Substitutions in an antibody Fv against a bacterial acyl-CoA thioester hydrolase

An arginine flanked by two glutamates along a β-strand marked this site on a bacterial acyl-CoA thioester hydrolase. The site also took in neighbouring strands, the N-terminus and an aspartate-rich tail. All structures and outcomes here were predicted by computation, and none was measured in the laboratory.

Target sequence: MSVHRVRGVVAFHETDASGLYHYTNALKWAENAEHVLYRSVGLPVAGFPRRTVRASFERPLADGAEYVVELRVEALGNTSITYGWRILEAEHVAVSGAHTVVHLDDSGKPCRVPDVLRAVLRDLMDDPA

Starting Fv: VH: QVQLQESGPGLVAPSQSLSITCTVSGFSLTRYDVNWVRQPPGKGLEWLGMIYSYGSTAYNSALKSRLSISKDNSKSQVFLKMNSLHTDDTARYYCARGSFSKLNYWGQGTTLTVSS VL: DIVLTQSPASLSASVGETVTITCRASGNIGFNLAWYQQKQGKSPQLLVYSADRLADGVPSRFSGSGSGTQYSLKINSLQPEDFGSYYCQHFSSYPYTFGGGTKLEIK

Backbone model:
Amino acid sequence: MSVHRVRGVVAFHETDASGLYHYTNALKWAENAEHVLYRSVGLPVAGFPRRTVRASFERPLADGAEYVVELRVEALGNTSITYGWRILEAEHVAVSGAHTVVHLDDSGKPCRVPDVLRAVLRDLMDDPA
Amino acid sequence: QVQLQESGPGLVAPSQSLSITCTVSGFSLTRYDVNWVRQPPGKGLEWLGMIYSYGSTAYNSALKSRLSISKDNSKSQVFLKMNSLHTDDTARYYCARGSFSKLNYWGQGTTLTVSS
Amino acid sequence: DIVLTQSPASLSASVGETVTITCRASGNIGFNLAWYQQKQGKSPQLLVYSADRLADGVPSRFSGSGSGTQYSLKINSLQPEDFGSYYCQHFSSYPYTFGGGTKLEIK
């Protein structure tokens, strides 16, 4: 299984008064990593709304901390994708999560995940069919 | 189909070095991480370390001074080297393919006995 | 290092019973925990990953639960083929330690 990796640095505006990241930014960083995949195949990032989100906030990240988002595909349906992800500082998991998105057409109706994206997603699955 | 197979020397004297080879098939070492785990006779499992698809390694800190993990992607082989063997290193040694939350494919393991 | 404490160390039960095995972590590992079954003389086999997700091909009588520091593996309606040893493992930080194991014997 390939793991999709996106590096980042905690920005000051992503922290609260404690100097630690506000937890909602972890969800944004995971979504950002997902959007890199869509852009890589020429797809717009719109049209993939979240249906479910699961996250565990295990360790804090301070202003200026370097992190890596690791993203994989846990399930690939006809119209849906479940991503699993984790955010590491060095060798230490700070946040773990998963989210499911549904692909929508221009009228807002669920439709098949495009084949060009499916090829990329299969490389991120543990046991592709 | 995914397969992993360990091969090693079987019997080694104390203070010598061990080299165990994990030969894989059905997947590429450029895409998957491989872990090493051992199990002493009648005892539990001990994680030894791993090598990432991109070549970086991580080790159990208790054993780090004696362990080295490397691979040859073109030969589909992962290598475990351990120096300064003790009788306590007697165990069955496994390689396993996994992701960051599971080890889902295991080799059959190979037994190492360390005795004089 | 994060220590995983499994309990009980051994357990005897009859076919048809429901059993629960626990794993307690010395620090927060979120849902970064897997369960394995190991039959005598065989390699471990994955049962559960990410604390509560059943691996492919594992019977639905197995289930995992927990997060943070407390985890359980439950086996409903125990079958003869379920005897063996069970291990938990975490993936939060190196080393990716295993629990001490639970030996399940069928009466």

Numbering runs sequentially along each chain. Antibody residues carry HC (heavy chain) or LC (light chain), and unprefixed residues belong to the target. Each round was compared with the parent sequence, the best design up to that point.

Round 1. HC Y32M in CDR-H1, with HC Y105H in CDR-H3, performed about as well as the parent sequence in silico. HC Met32 still packed against Met1 and also reached Asp126, but lost the tyrosine's hydrogen bond to the Met1 backbone. HC His105, another polar ring, preserved the hydrogen bond and packing with Asp127. Neither substitution was kept.

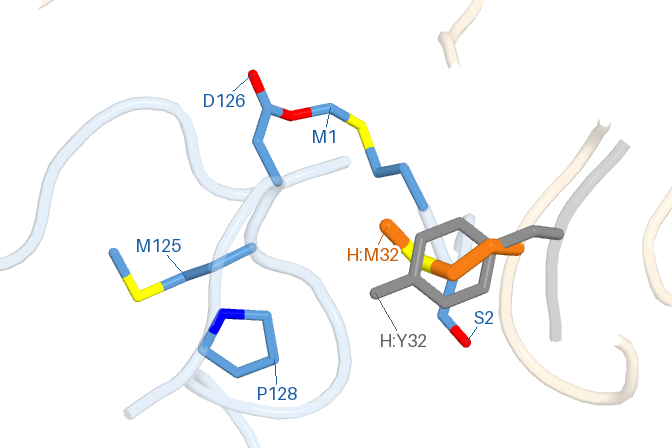
HC Y32M near Met1, Ser2 and Asp126, with the old side chain gray, the new one orange and target residues blue. The close-ups each come from a single predicted structure, whose polar contacts are dashed; a bond that most other predictions lack is treated as absent in the text.

Round 2. With LC F31P in CDR-L1 and LC R53V in CDR-L2, the modelled interface deteriorated sharply, and no reliable pose emerged. LC Phe31 had lain against Arg54, Ser56, Ser96 and Gly97, while LC Arg53 had formed a salt bridge with Glu74. Losing either the broad ring or the charge could have been responsible.

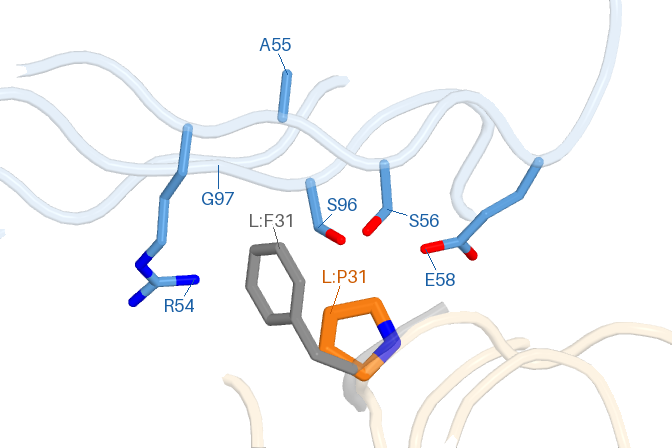
LC F31P beside Arg54, Ser56, Ser96 and Gly97.

Round 3. LC N28Y in CDR-L1, paired with LC R53I, underperformed badly in silico. The antibody could not be placed with confidence. LC Asn28 had rested against Glu58, where tyrosine may have been too bulky. Both this round and the previous one made LC Arg53 hydrophobic, casting suspicion on the loss of its Glu74 salt bridge without isolating it.

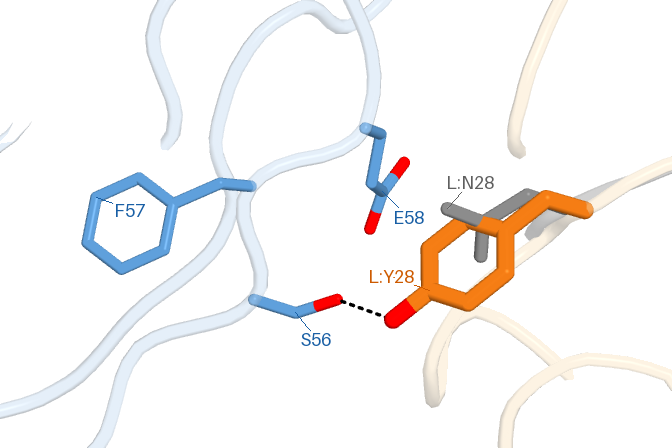
LC N28Y beside Ser56, Phe57 and Glu58.

Round 4. HC S99T in CDR-H3 left the modelled interface about level and was not retained. Threonine, which adds a methyl group to serine, packed against Asp126 instead of Met1, and HC Tyr32 also lost touch with Met1. The gains and losses apparently balanced.

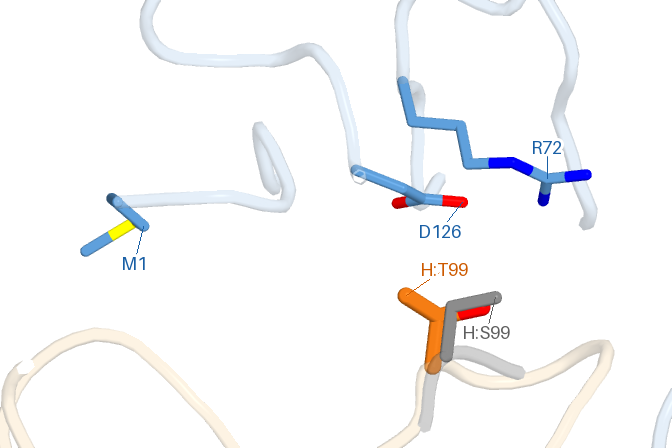
HC S99T among Met1, Arg72 and Asp126.

Round 5. HC Y32F, together with the framework substitution LC Y49D, outperformed the parent sequence in silico. LC Tyr49 had only grazed Arg72, the arginine between the glutamates, whereas LC Asp49 formed a salt bridge with it. HC Phe32, lacking the hydroxyl, gave up the Met1 hydrogen bond and packed against Ser2. The new charge pair was a plausible cause, although the substitutions were not tested separately. Both were carried forward.

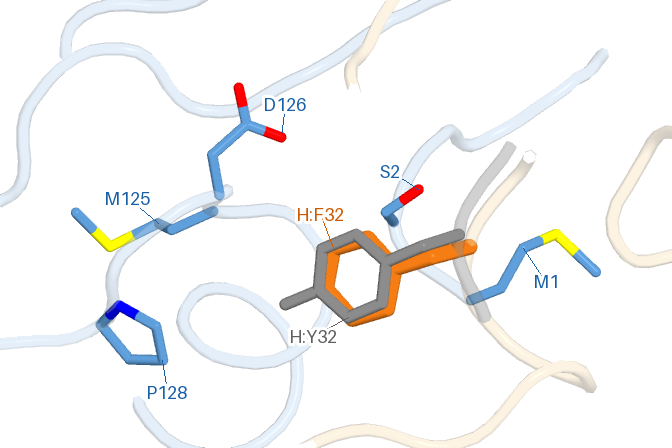
HC Y32F near Met1, Ser2 and Asp126.

Round 6. HC S101G in CDR-H3 made the modelled interface deteriorate severely, leaving no dependable pose. HC Ser101 had hydrogen-bonded to Arg72. Glycine removes the hydroxyl and loosens the backbone, so the lost bond, a more flexible loop or both probably accounted for the result.

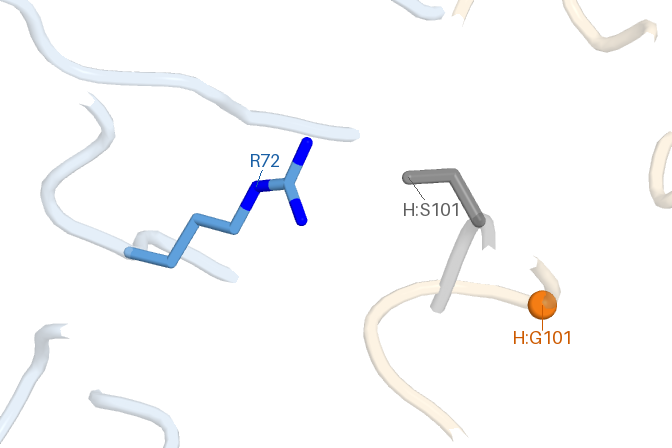
HC S101G next to Arg72.

Round 7. HC Y105H, now on its own, made no appreciable difference in silico. Histidine again reproduced tyrosine's hydrogen bond and packing with Asp127, suggesting that either ring could serve. The parent sequence stayed as it was.

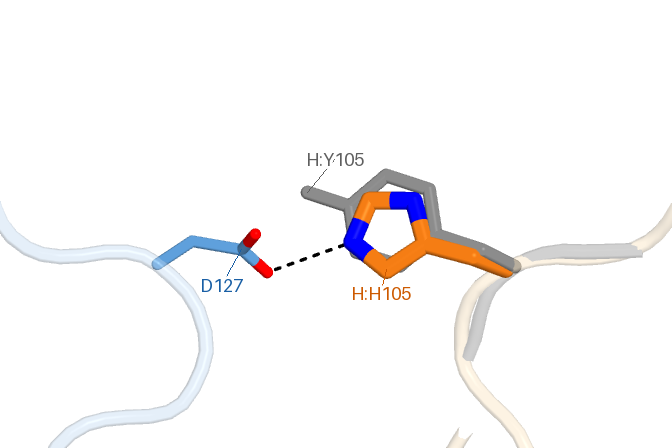
HC Y105H next to Asp127.

Round 8. The modelled interface improved with HC Y52R in CDR-H2. The tyrosine had scarcely reached Arg5, but the long, positive arginine formed salt bridges with Glu70 and Glu91, and nearby HC Tyr54 gained a hydrogen bond to Arg5. These gains seemingly outweighed bringing a like charge close to Arg5 and Arg86. HC Arg52 joined the parent sequence.

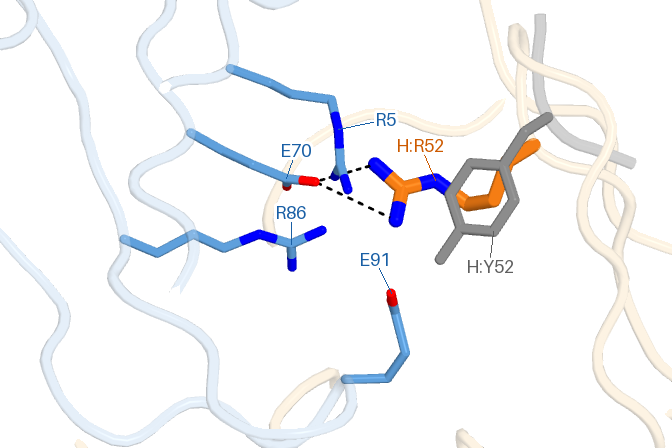
HC Y52R among Arg5, Glu70, Arg86 and Glu91.

Round 9. HC R31Y and HC F32L, adjacent in CDR-H1, underperformed by a wide margin in silico. No trustworthy pose was found. HC Arg31 had contacted Met1 and Ser2 and formed a salt bridge with Asp123, which tyrosine could not replace. Leucine also removed the ring that had packed against Ser2 and Asp126, so either substitution might have been at fault.

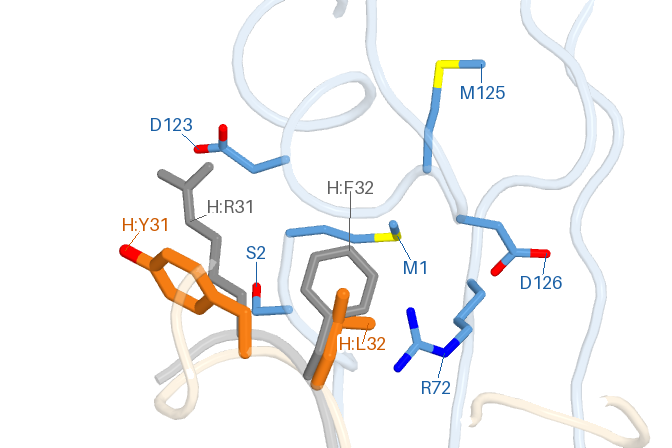
HC R31Y and HC F32L near Met1, Ser2, Asp123 and Asp126.

Round 10. Under HC F32I and HC Y105N, the modelled interface deteriorated. HC Ile32 packed against Met1 in place of Ser2 and Asp126. The shorter HC Asn105 made no lasting target contact, and HC Arg97 lost its salt bridge to Asp127. A looser hold on the acidic tail was a likely explanation.

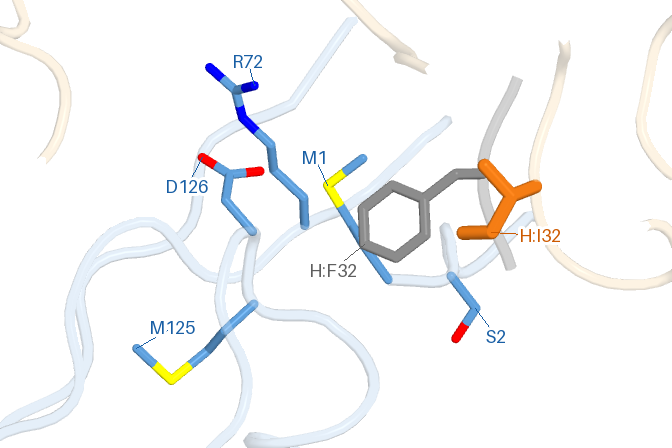
HC F32I near Met1, Ser2 and Asp126.

Round 11. The combination of HC R31L, HC Y54E in CDR-H2 and HC S99E underperformed in silico. HC Leu31 lost the Asp123 salt bridge and hardly touched Met1. HC Glu54 abandoned the tyrosine's contacts with Arg5, despite its complementary charge. HC Glu99 packed against Val3 instead of hydrogen-bonding to Arg72 and Asp126, and HC Arg52 parted from Glu70. No single loss could be blamed.

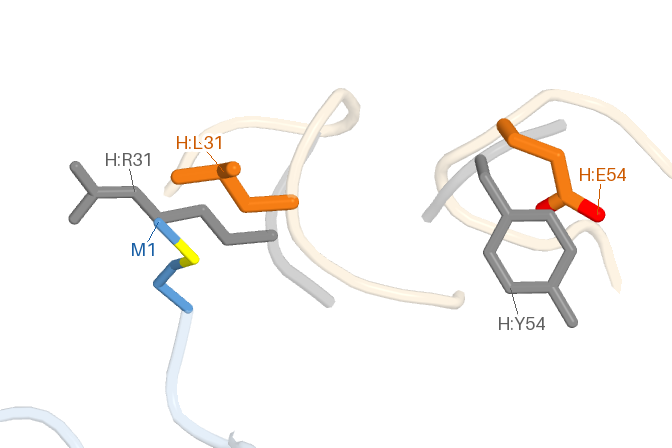
HC R31L and HC Y54E near Met1, with the old binder laid onto the new pose.

Round 12. HC Y54G, with HC S99R and HC K102W in CDR-H3, underperformed heavily in silico. HC Arg99 gained a salt bridge with Asp126, packing on Met125 and hydrogen bonds to the backbone of Ser2 and Leu124, but lost serine's bond to Arg72. HC Trp102 exchanged lysine's Asp126 salt bridge for packing on Arg72, while HC Gly54 left Arg5 behind. The new contacts evidently did not compensate, perhaps because large side chains suited this stretch of CDR-H3 poorly.

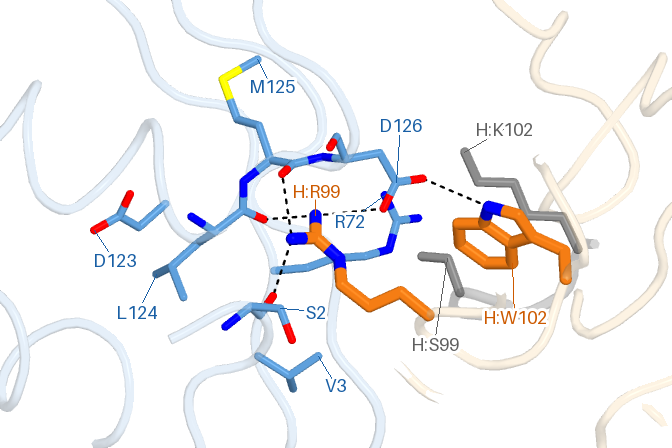
HC S99R and HC K102W near Ser2, Arg72, Leu124, Met125 and Asp126.

Round 13. HC S99T, HC K102S and HC Y105H together improved the modelled interface, and all were carried forward. HC Thr99 kept the Arg72 hydrogen bond and packed against Asp126, and HC His105 held Asp127. HC Ser102 gave up the Asp126 salt bridge and had no steady partner, yet hydrogen bonds were gained from HC Phe100 to Arg86, HC Ser101 to Arg72 and HC Asn104 to Asp127. Because the other substitutions had each been neutral in earlier parent sequences, removing the lysine may have let the loop settle, although HC K102S was never tried alone.

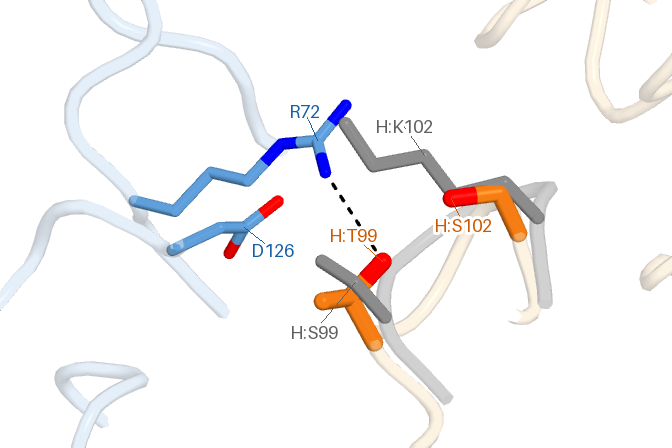
HC S99T and HC K102S near Arg72 and Asp126.

Round 14. HC F100I in CDR-H3 and LC N32D in CDR-L1 brought a steep deterioration of the modelled interface, with no credible pose. HC Phe100 had packed against Val3, Arg72, Trp85 and Arg86, a surface that isoleucine might not span. LC Asn32 had hydrogen-bonded to Glu58 and Ser96, and aspartate would place a negative charge beside that glutamate. Either could have been enough.

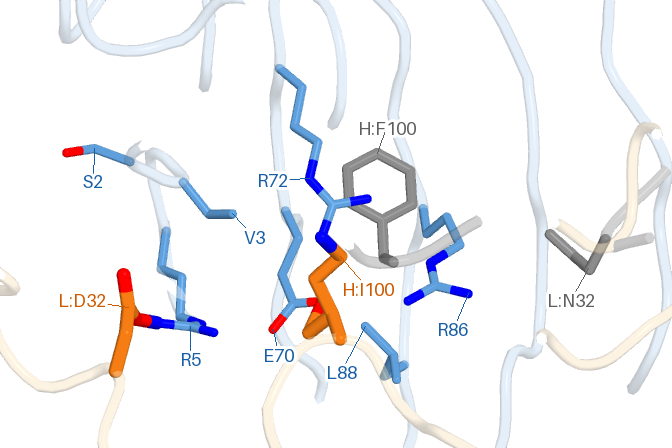
HC F100I and LC N32D, with Val3, Arg72 and Arg86 among the target residues drawn.

Round 15. HC T30I in CDR-H1, with LC Y94R in CDR-L3, greatly underperformed the parent sequence in silico. HC Ile30 brushed Met1 much as threonine had, and LC Arg94 kept the packing on Glu91 while adding a salt bridge. HC Asn104 lost its hydrogen bond to Asp127, but the contacts did not explain so large a decline.

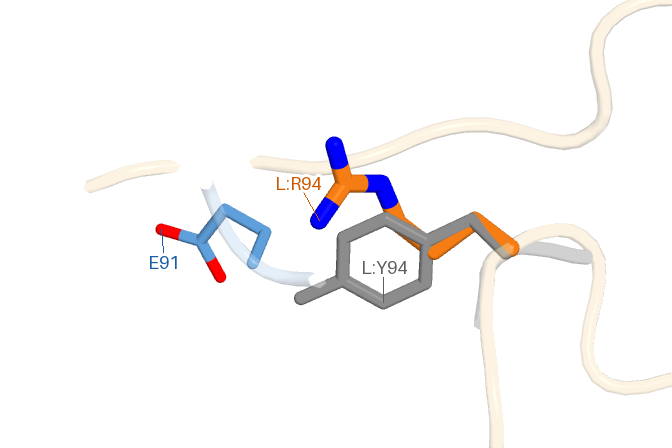
LC Y94R next to Glu91.

Round 16. When HC H105K was combined with LC N28E and LC I29Y in CDR-L1, the modelled interface deteriorated drastically. The pose was too uncertain to interpret. Lysine replaced the ring that had held Asp127, glutamate put a like charge where LC Asn28 had met Glu58, and tyrosine enlarged a residue that had only skimmed Glu58. Repulsion or crowding was possible, but the causes could not be separated.

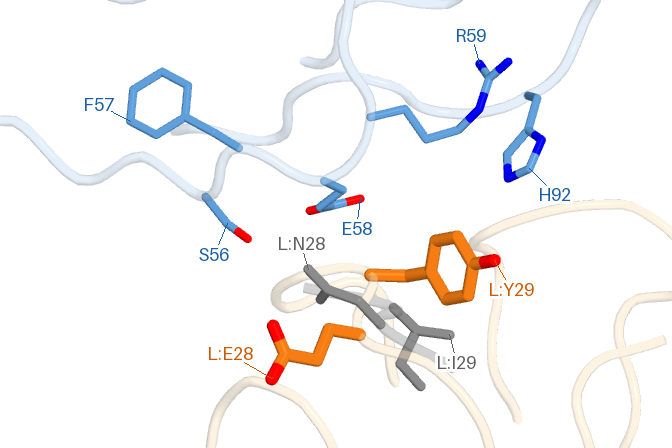
LC N28E and LC I29Y near Glu58, with the variant laid onto the earlier design's pose.

The best design came from round 13 and carried HC Y32F, HC Y52R, HC S99T, HC K102S, HC Y105H and LC Y49D. It far outperformed the starting Fv in silico, with a confidently predicted interface.

Final Fv: VH: QVQLQESGPGLVAPSQSLSITCTVSGFSLTRFDVNWVRQPPGKGLEWLGMIRSYGSTAYNSALKSRLSISKDNSKSQVFLKMNSLHTDDTARYYCARGTFSSLNHWGQGTTLTVSS VL: DIVLTQSPASLSASVGETVTITCRASGNIGFNLAWYQQKQGKSPQLLVDSADRLADGVPSRFSGSGSGTQYSLKINSLQPEDFGSYYCQHFSSYPYTFGGGTKLEIK

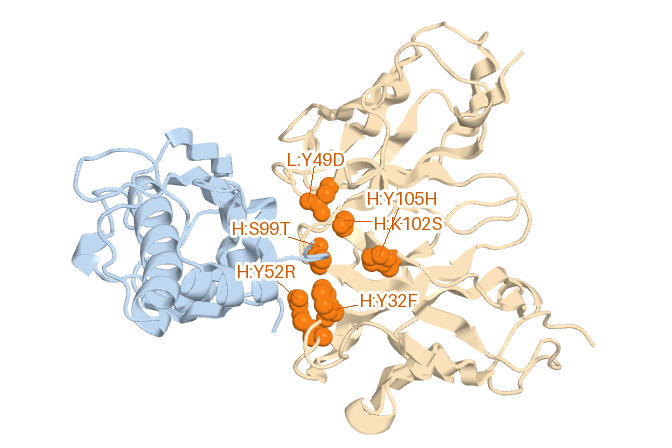
The whole final complex, with the target pale blue, the binder pale orange and side chains that differ from the start as orange spheres.

The predictions favored surrounding Arg72 with an acid at LC 49 and small hydroxyl side chains at HC 99 and HC 101, and reaching Glu91 with arginine at HC 52. The acidic tail was best met by HC Arg97, HC Asn104 and a polar ring at HC 105, with a small residue at HC 102. The best design also used aromatic rings at HC 32, HC 54, HC 100 and LC 31, and kept HC Arg31 at the N-terminus, LC Asp52 against Arg54 and LC Arg53 beside Glu74, although support for these came from combined substitutions or contacts alone.

The clearest substitution to avoid was glycine at HC 101. More tentatively, the predictions disfavored acids facing Glu58, hydrophobic replacements for HC Arg31 or LC Arg53, and bulk at HC 99 and HC 102. An added salt bridge did not guarantee a better modelled interface, and the favored designs were those that left the surrounding contacts largely intact.